Student: The target is endoribonuclease YbeY from Spirochaetota: MKTEYMIEYDDKEYKKNIPQKDVVAWVDSVLKKLDKSDYFLSVVFTDNDRIREINKEFRGKNNETDVLSFSQIEGDDFGFENKFLGDVVIAVPYTENQAKELGHDLFTEVKYLILHGILHLLGYDHDENEEGEMSMLEKKIYNELTGDIIE

The starting nanobody, numbered sequentially, is: QVQLQESGGGLVQAGESLRLSCAASGGTFSINVYGWFRQAPGKEREFVASIFVAFGAIYAMDFVKGRFTISRDNSKNTLYLQMNSLKPEDTAVYYCAASVRSFLVRYPSIYDYWGQGTQVTVSS

Here is the predicted structure of the unmutated complex.
Amino acid sequence: MKTEYMIEYDDKEYKKNIPQKDVVAWVDSVLKKLDKSDYFLSVVFTDNDRIREINKEFRGKNNETDVLSFSQIEGDDFGFENKFLGDVVIAVPYTENQAKELGHDLFTEVKYLILHGILHLLGYDHDENEEGEMSMLEKKIYNELTGDIIE
Amino acid sequence: QVQLQESGGGLVQAGESLRLSCAASGGTFSINVYGWFRQAPGKEREFVASIFVAFGAIYAMDFVKGRFTISRDNSKNTLYLQMNSLKPEDTAVYYCAASVRSFLVRYPSIYDYWGQGTQVTVSS
Repeated sequence: MKTEYMIEYDDKEYKKNIPQKDVVAWVDSVLKKLDKSDYFLSVVFTDNDRIREINKEFRGKNNETDVLSFSQIEGDDFGFENKFLGDVVIAVPYTENQAKELGHDLFTEVKYLILHGILHLLGYDHDENEEGEMSMLEKKIYNELTGDIIE
Repeated sequence: QVQLQESGGGLVQAGESLRLSCAASGGTFSINVYGWFRQAPGKEREFVASIFVAFGAIYAMDFVKGRFTISRDNSKNTLYLQMNSLKPEDTAVYYCAASVRSFLVRYPSIYDYWGQGTQVTVSS
């Protein structure tokens, strides 16, 4: 079982407020809840300019600014020895501002974005309303794991 | 600087096997992922498989499902691609690549170092 995750910080200052140990623990909790404990992923903490460059280069779009998820599994890779879900890329300065506006600390917002990213990697698609399958599952898992209520 | 040299390509018949090798030399201590890519004539470079150095995990594309196996001999600092049940559509130049990064491993642009490639031709 792989319990180590590839956590990358484009600026070492980000690690001070988003400790790698805490990120790994959160990812483990989420994957365990989803019955995916054998899987792993990459999480990258970067800045606003870099995430925009990544979005443009690899998506050809410019609409998501705080988090991107890049599935590395396409088609029917399932059942092969592939346990790598893909990448979750988070813009730390944008997330800091978001957390401040919402009255959360930074890591609270990071946890939500990581959960969101993992669900996307597992094939849950973005809903156009808050009552879609992904949005409901996202809220349920977050509330169960933290004891908090996210609306 | 990291240098990569592929070998083992050639002409084979459909259904046969080939094993590609990639010898890595230089400052390889900083490499987090190795990968194989391929490029057929007139096509863009296509990701085949990668191996993460730290824990040896493998990621491979569906189109080679069960036929290709990436591996690495750390003692010889050599990456391998075992290709079985080869098909004419596997005809391409195969490239070994390495990156100091460990994310977006399907995309050529994250790889810092590339070999010169080895031709694999599969006849029907």

Structures and outcomes here are computed, not measured, with each verdict resting on a predicted interface.

What happens with binder swaps Tyr59Leu, Ser102Ile and Tyr107Leu?

Tutor: Tyr59 rests against target Gln72, Asn82 and Phe84, Ser102 against target Met6, and Tyr107 against target Phe58. The variant is a predicted loss. It has no reliable placement, perhaps because two aromatic contacts disappear together.

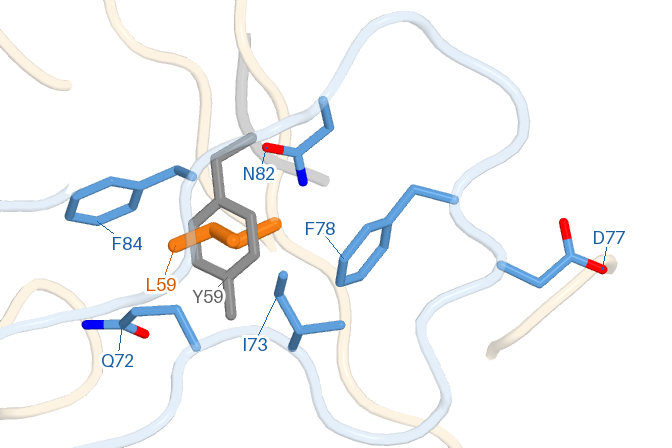
Tyr59Leu near target Gln72, Asn82 and Phe84, with the old side chain gray, the new orange and target residues blue. Here and below, any dashes link polar atoms that lie close in one sampled model; some don't hold up in repeat predictions, and the text doesn't count them.

Student: What about Phe55Asn, Ala57Gly and Phe103Tyr?

Tutor: Phe55 touches target Lys2, Met6 and Phe40, Ala57 target Phe40, and Phe103 target Glu8 and Val44. This is a large predicted gain and becomes the parent sequence. Asn55 hydrogen-bonds to the target's Glu4 backbone, Gly57 only grazes Phe40, and Tyr103 reaches target Asp87 and hydrogen-bonds to target Arg50. The new polar bonds may help, though no swap is isolated.

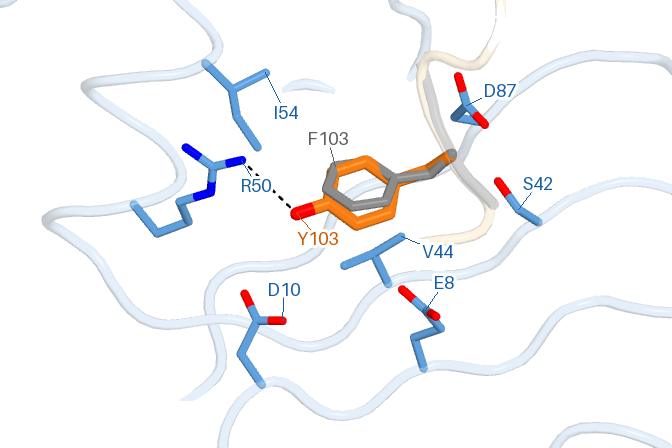
Phe103Tyr among target Glu8, Val44, Arg50 and Asp87.

Student: And Phe52Leu, Ile58Leu and Leu104Arg?

Tutor: Phe52 sits against target Met6, Phe40 and Phe84, while Ile58 is peripheral. Leu104 meets target Ile54, Phe58 and Gln72, its backbone bonding to target Asp87. The swaps are expected to reduce affinity sharply. Docking is uncertain; arginine's charge plausibly suits that largely hydrophobic patch poorly.

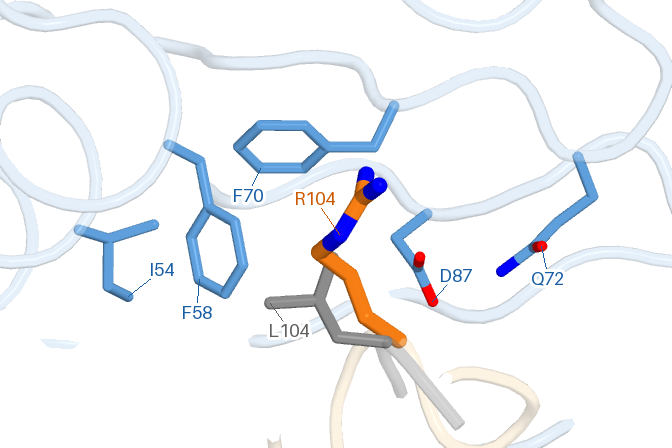
Leu104Arg beside target Ile54, Phe58 and Phe70.

Student: How do Phe52Asn, Tyr107Phe and Ser109Phe fare?

Tutor: Phe52 covers the target's Met6 patch, Tyr107 touches target Phe58, and Ser109 hydrogen-bonds to target Glu57. The set is computed to be very unfavorable. Both new rings contact Phe58, but Asn52 finds no steady partner and the binder shifts. Added packing apparently cannot replace what is lost.

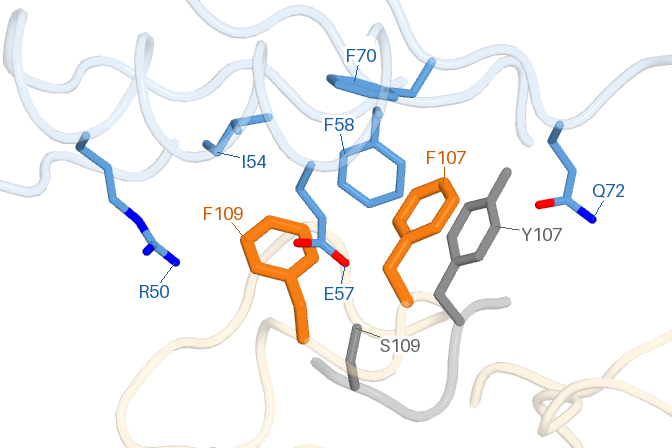
Ser109Phe and Tyr107Phe near target Glu57, Phe58 and Phe70.

Student: What if Phe52Asn comes with Tyr59Met and Ser102Ala?

Tutor: Phe52 and Tyr59 share target Phe84, and Ser102 hydrogen-bonds to target Glu8. A large predicted loss follows. No dependable arrangement emerges, possibly because both rings and the serine hydroxyl are gone.

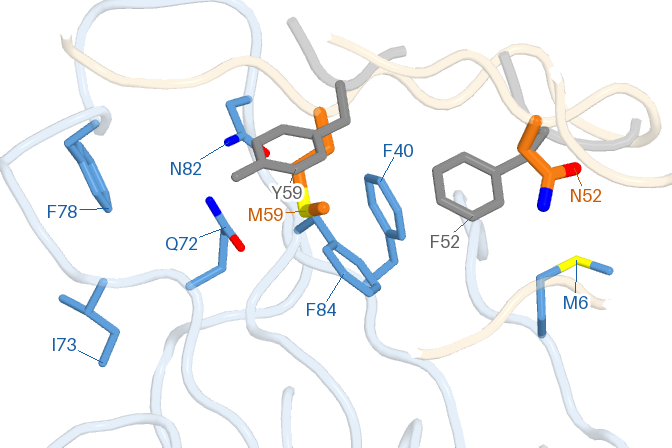
Tyr59Met and Phe52Asn around target Met6, Phe40 and Phe84.

Student: How about Asn32Gly, Phe52Lys and Asn55Asp?

Tutor: Asn32 bonds to target Glu8, Asn55 to the target's Glu4 backbone, and Phe52 covers its hydrophobic patch. This is expected to reduce affinity greatly. The placement is doubtful, but lysine among nonpolar groups and aspartate near Glu4 could both be costly.

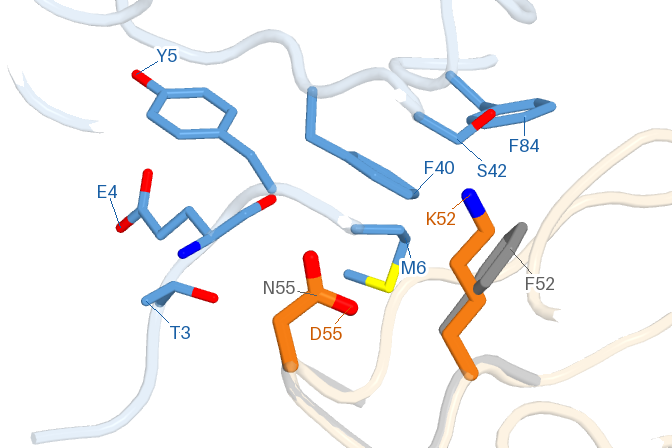
Phe52Lys and Asn55Asp, laid onto the parent's pose, near target Glu4, Met6 and Phe40.

Student: And Asn32Gly with Tyr59Arg and Leu104Tyr?

Tutor: Asn32 bonds to target Glu8, Tyr59 lies against target Phe78, Asn82 and Phe84, and Leu104 against target Ile54 and Phe58. The predicted loss is large. Without a trustworthy complex, crowding by the bulkier Tyr104 is only a guess.

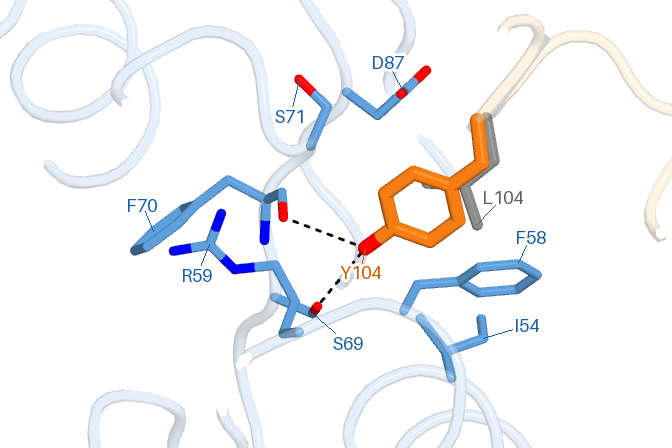
Leu104Tyr near target Ile54, Phe58 and Asp87.

Student: What do Phe52Tyr, Tyr59Ser and Ser102Leu do?

Tutor: Both original rings touch target Phe84, and Ser102 bonds to target Glu8 through backbone and side chain. The variant is computed to be strongly unfavorable. Tyr52 keeps its partners and Ser59 bonds to target Gln72, but packing at 59 shrinks and Leu102 retains only the backbone bond to Glu8. Binder Asn55 also loses its hydrogen bond, so several losses probably add up.

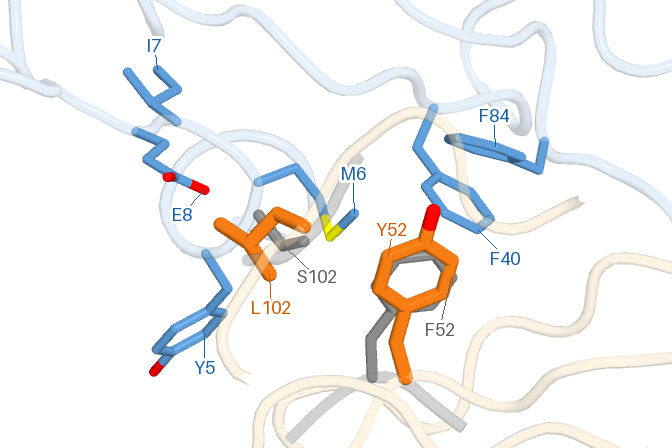
Ser102Leu and Phe52Tyr beside target Met6, Glu8 and Phe40.

Student: What about Gly57Ala, Tyr59Trp and Ile110Phe?

Tutor: Gly57 skims target Phe40, Tyr59 meets target Phe78, Asn82 and Phe84, and Ile110 has no stable partner. This brings a large predicted loss. All three residues grow, which might obstruct the fit, but the model is too uncertain to tell.

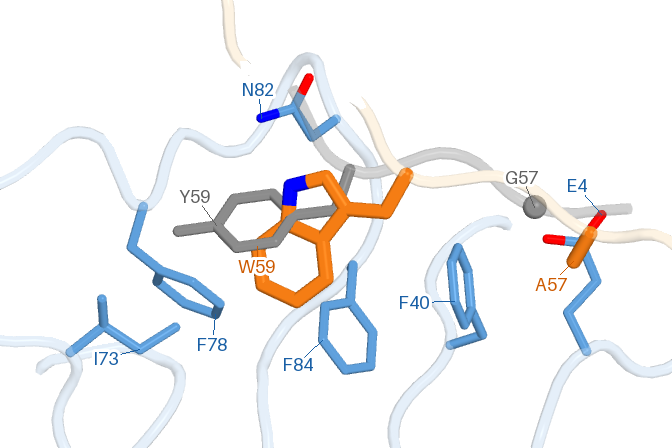
Tyr59Trp and Gly57Ala near target Phe40, Phe78 and Phe84.

Student: And Ala54Lys, Ser99Lys and Ile110Met?

Tutor: Ala54 touches target Met6; the other two make no lasting contact. These swaps are expected to enhance affinity, and the variant becomes the parent sequence. Lys54 adds target Glu4, Met110 reaches target Phe58, and Lys99 stays unengaged. Binder Tyr59 also gains hydrogen bonding to target Gln72. Broader coverage of both hydrophobic patches may explain it.

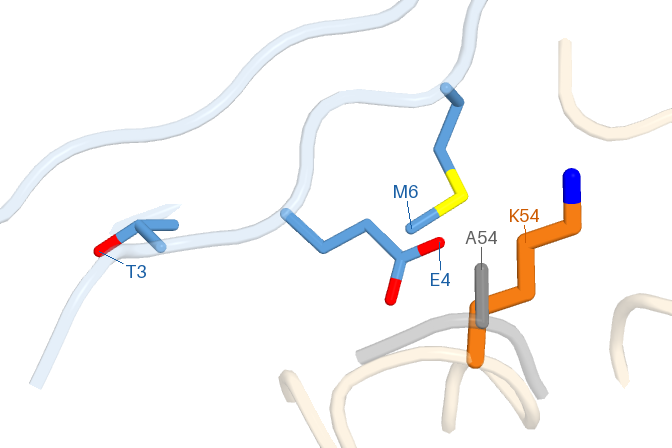
Ala54Lys beside target Thr3, Glu4 and Met6.

Student: How do Gly57Leu, Tyr59Gly and Leu104Lys compare?

Tutor: Gly57 lies near target Phe40, Tyr59 bonds to target Gln72, and Leu104 nestles against target Ile54, Phe58 and Phe70. The result is computed to be highly unfavorable. The binder finds no convincing position, plausibly from losing a ring and putting charge on a nonpolar surface.

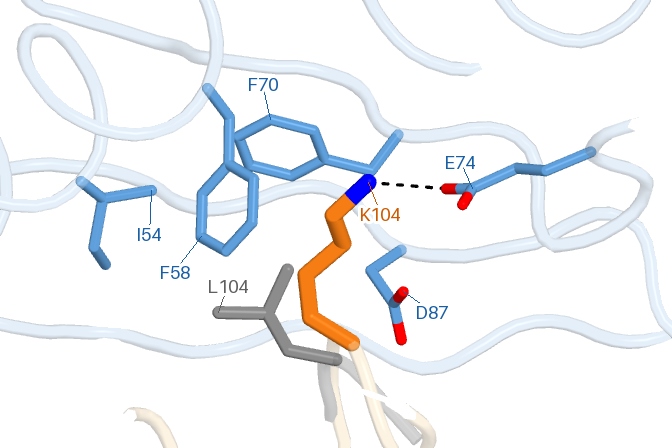
Leu104Lys among target Ile54, Phe58 and Phe70.

Student: What of Ile58Thr, Val100Lys and Arg106Lys?

Tutor: The originals merely brush the target, at Asn82, Glu8 and Gln72 respectively. Predicted affinity is essentially unchanged, so the parent sequence stays. The replacements are also peripheral, which probably explains the tolerance.

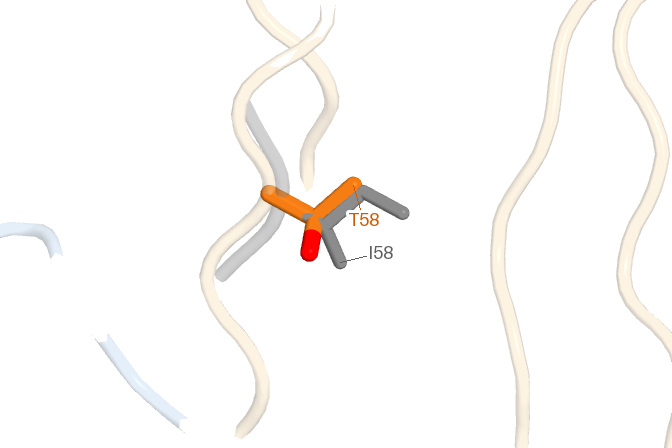
Ile58Thr, with no target residue close enough to draw.

Student: And Phe52Asn, Lys54Ile and Tyr103Phe?

Tutor: Phe52 and Lys54 share target Met6, while Tyr103 contacts target Val44, Ile54, Asp87 and Val89. Together they give a large predicted loss. The contacts are unresolved, though every variant containing Asn52 fares badly, making that swap a suspect.

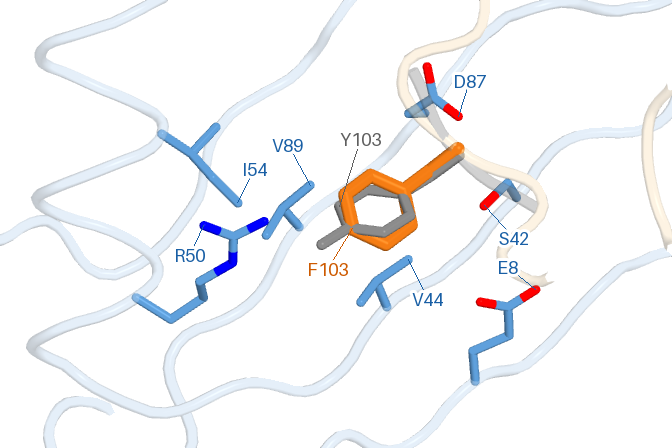
Tyr103Phe near target Val44, Ile54, Asp87 and Val89.

Student: What happens with Phe52Leu, Gly57Asn and Arg106Lys?

Tutor: Phe52 spans target Met6, Phe40 and Phe84; the others hardly engage. The combination is expected to reduce affinity substantially. Leu52 keeps only Met6, the binder shifts, and its Lys54 and Asn55 lose contacts. Leucine seems too small to span the patch, though Asn57 may contribute.

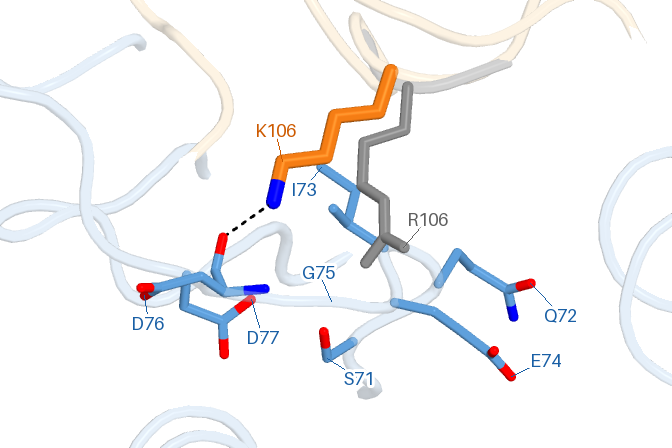
Arg106Lys alongside target Ser71 through Asp77.

Student: How about Gly57Ile, Tyr59His and Ser109Ile?

Tutor: Gly57 grazes target Phe40, Tyr59 bonds to target Gln72, and Ser109 to target Glu57. This is computed to be very unfavorable. Ile57, His59 and Ile109 touch target Phe40, Phe84 and Phe58 respectively, but those hydrogen bonds vanish. The binder moves and its Phe52 loses both aromatic partners, perhaps displaced by Ile57.

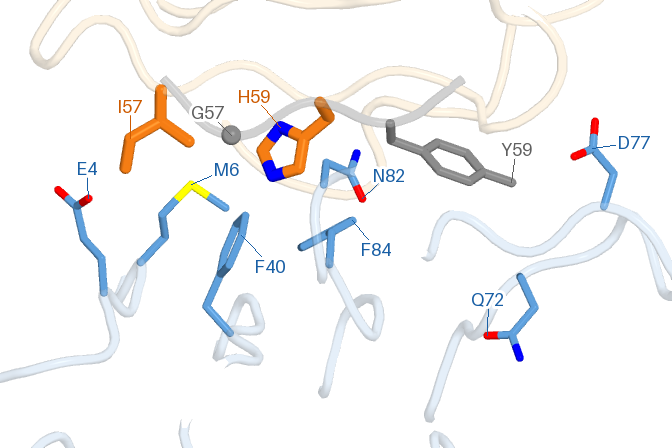
Tyr59His and Gly57Ile near target Phe40, Gln72 and Phe84.

Student: And Phe52Leu, Ser102Leu and Tyr103Phe?

Tutor: Phe52 covers the target's Met6 patch, Ser102 bonds to target Glu8, and Tyr103 meets target Val44, Ile54, Asp87 and Val89. A large predicted loss results. Leu52 holds only target Phe84, Leu102 loses the Glu8 bonds, and Phe103 keeps just Val44 and Asp87. The damage is probably shared.

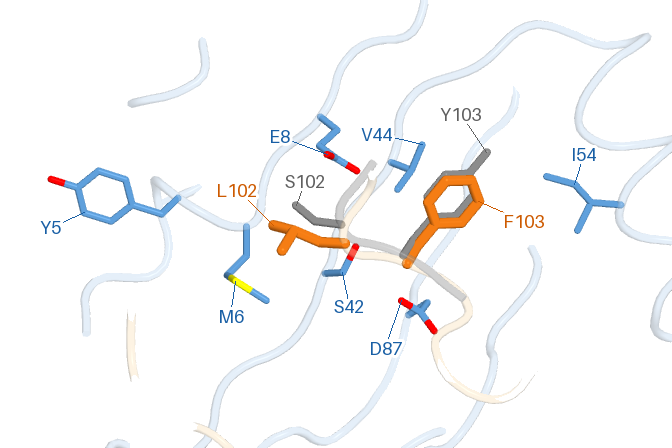
Tyr103Phe and Ser102Leu near target Met6, Glu8, Val44 and Asp87.

Student: What about Asn55Ser, Ile58Ser and Tyr107Ile?

Tutor: Asn55 bonds to the target's Glu4 backbone, Ile58 skims target Asn82, and Tyr107 leans on target Phe58. The swaps are expected to reduce affinity markedly. No reliable complex emerges; serine may be too short for that bond, and isoleucine may replace the ring poorly.

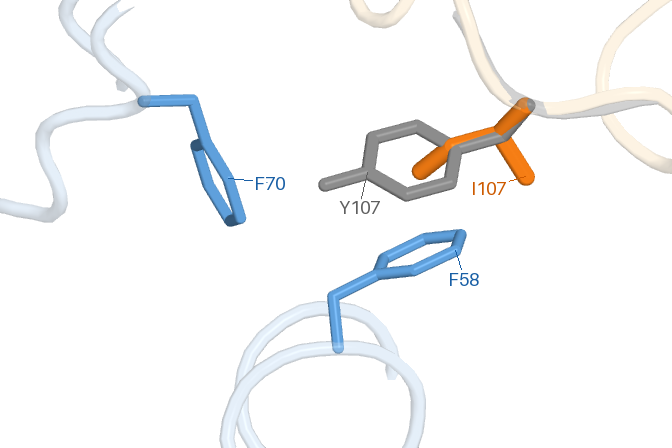
Tyr107Ile, laid onto the parent's pose, beside target Phe58 and Phe70.

Student: Which design comes out best overall?

Tutor: The one carrying Ala54Lys, Phe55Asn, Ala57Gly, Ser99Lys, Phe103Tyr and Ile110Met, a large predicted gain over the start with a confidently modelled interface: QVQLQESGGGLVQAGESLRLSCAASGGTFSINVYGWFRQAPGKEREFVASIFVKNGGIYAMDFVKGRFTISRDNSKNTLYLQMNSLKPEDTAVYYCAAKVRSYLVRYPSMYDYWGQGTQVTVSS

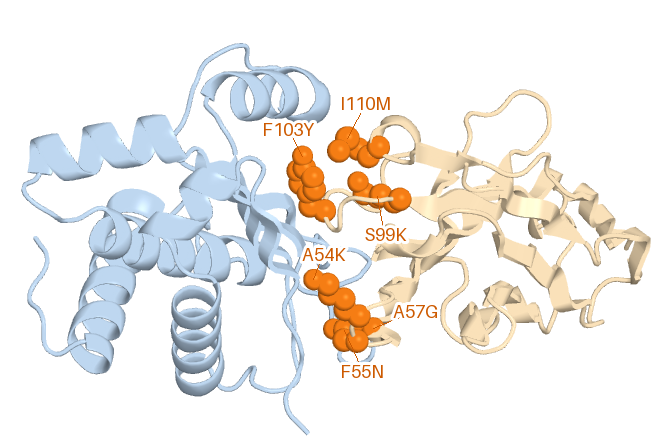
The final complex, with the target pale blue, the binder pale orange and side chains differing from the start as orange spheres.

Student: So what does this target want from a binder?

Tutor: The predictions favor covering two hydrophobic patches. In CDR2, aromatic Phe52 and Tyr59 cover the one formed by target Met6, Phe40 and Phe84, with tiny Gly57 alongside. In CDR3, aromatic Tyr103 and Tyr107 and nonpolar Leu104 and Met110 cover the region around target Val44, Ile54, Phe58 and Phe70.

They also favor polar partners along the acidic edges: Lys54 near target Glu4 and Asn55 bonding to its backbone, Arg101 forming salt bridges with target Glu8 and Asp10, and the hydroxyls of Ser102 and Ser109 bonding to target Glu8 and Glu57 respectively.

Binder positions 58, 100 and 106 appear tolerant. The predictions disfavor replacing Phe52 or Tyr59, enlarging Gly57, putting charge or a ring at 104, and trading those serines for nonpolar residues. Because the swaps come in groups, each single-position preference remains an inference.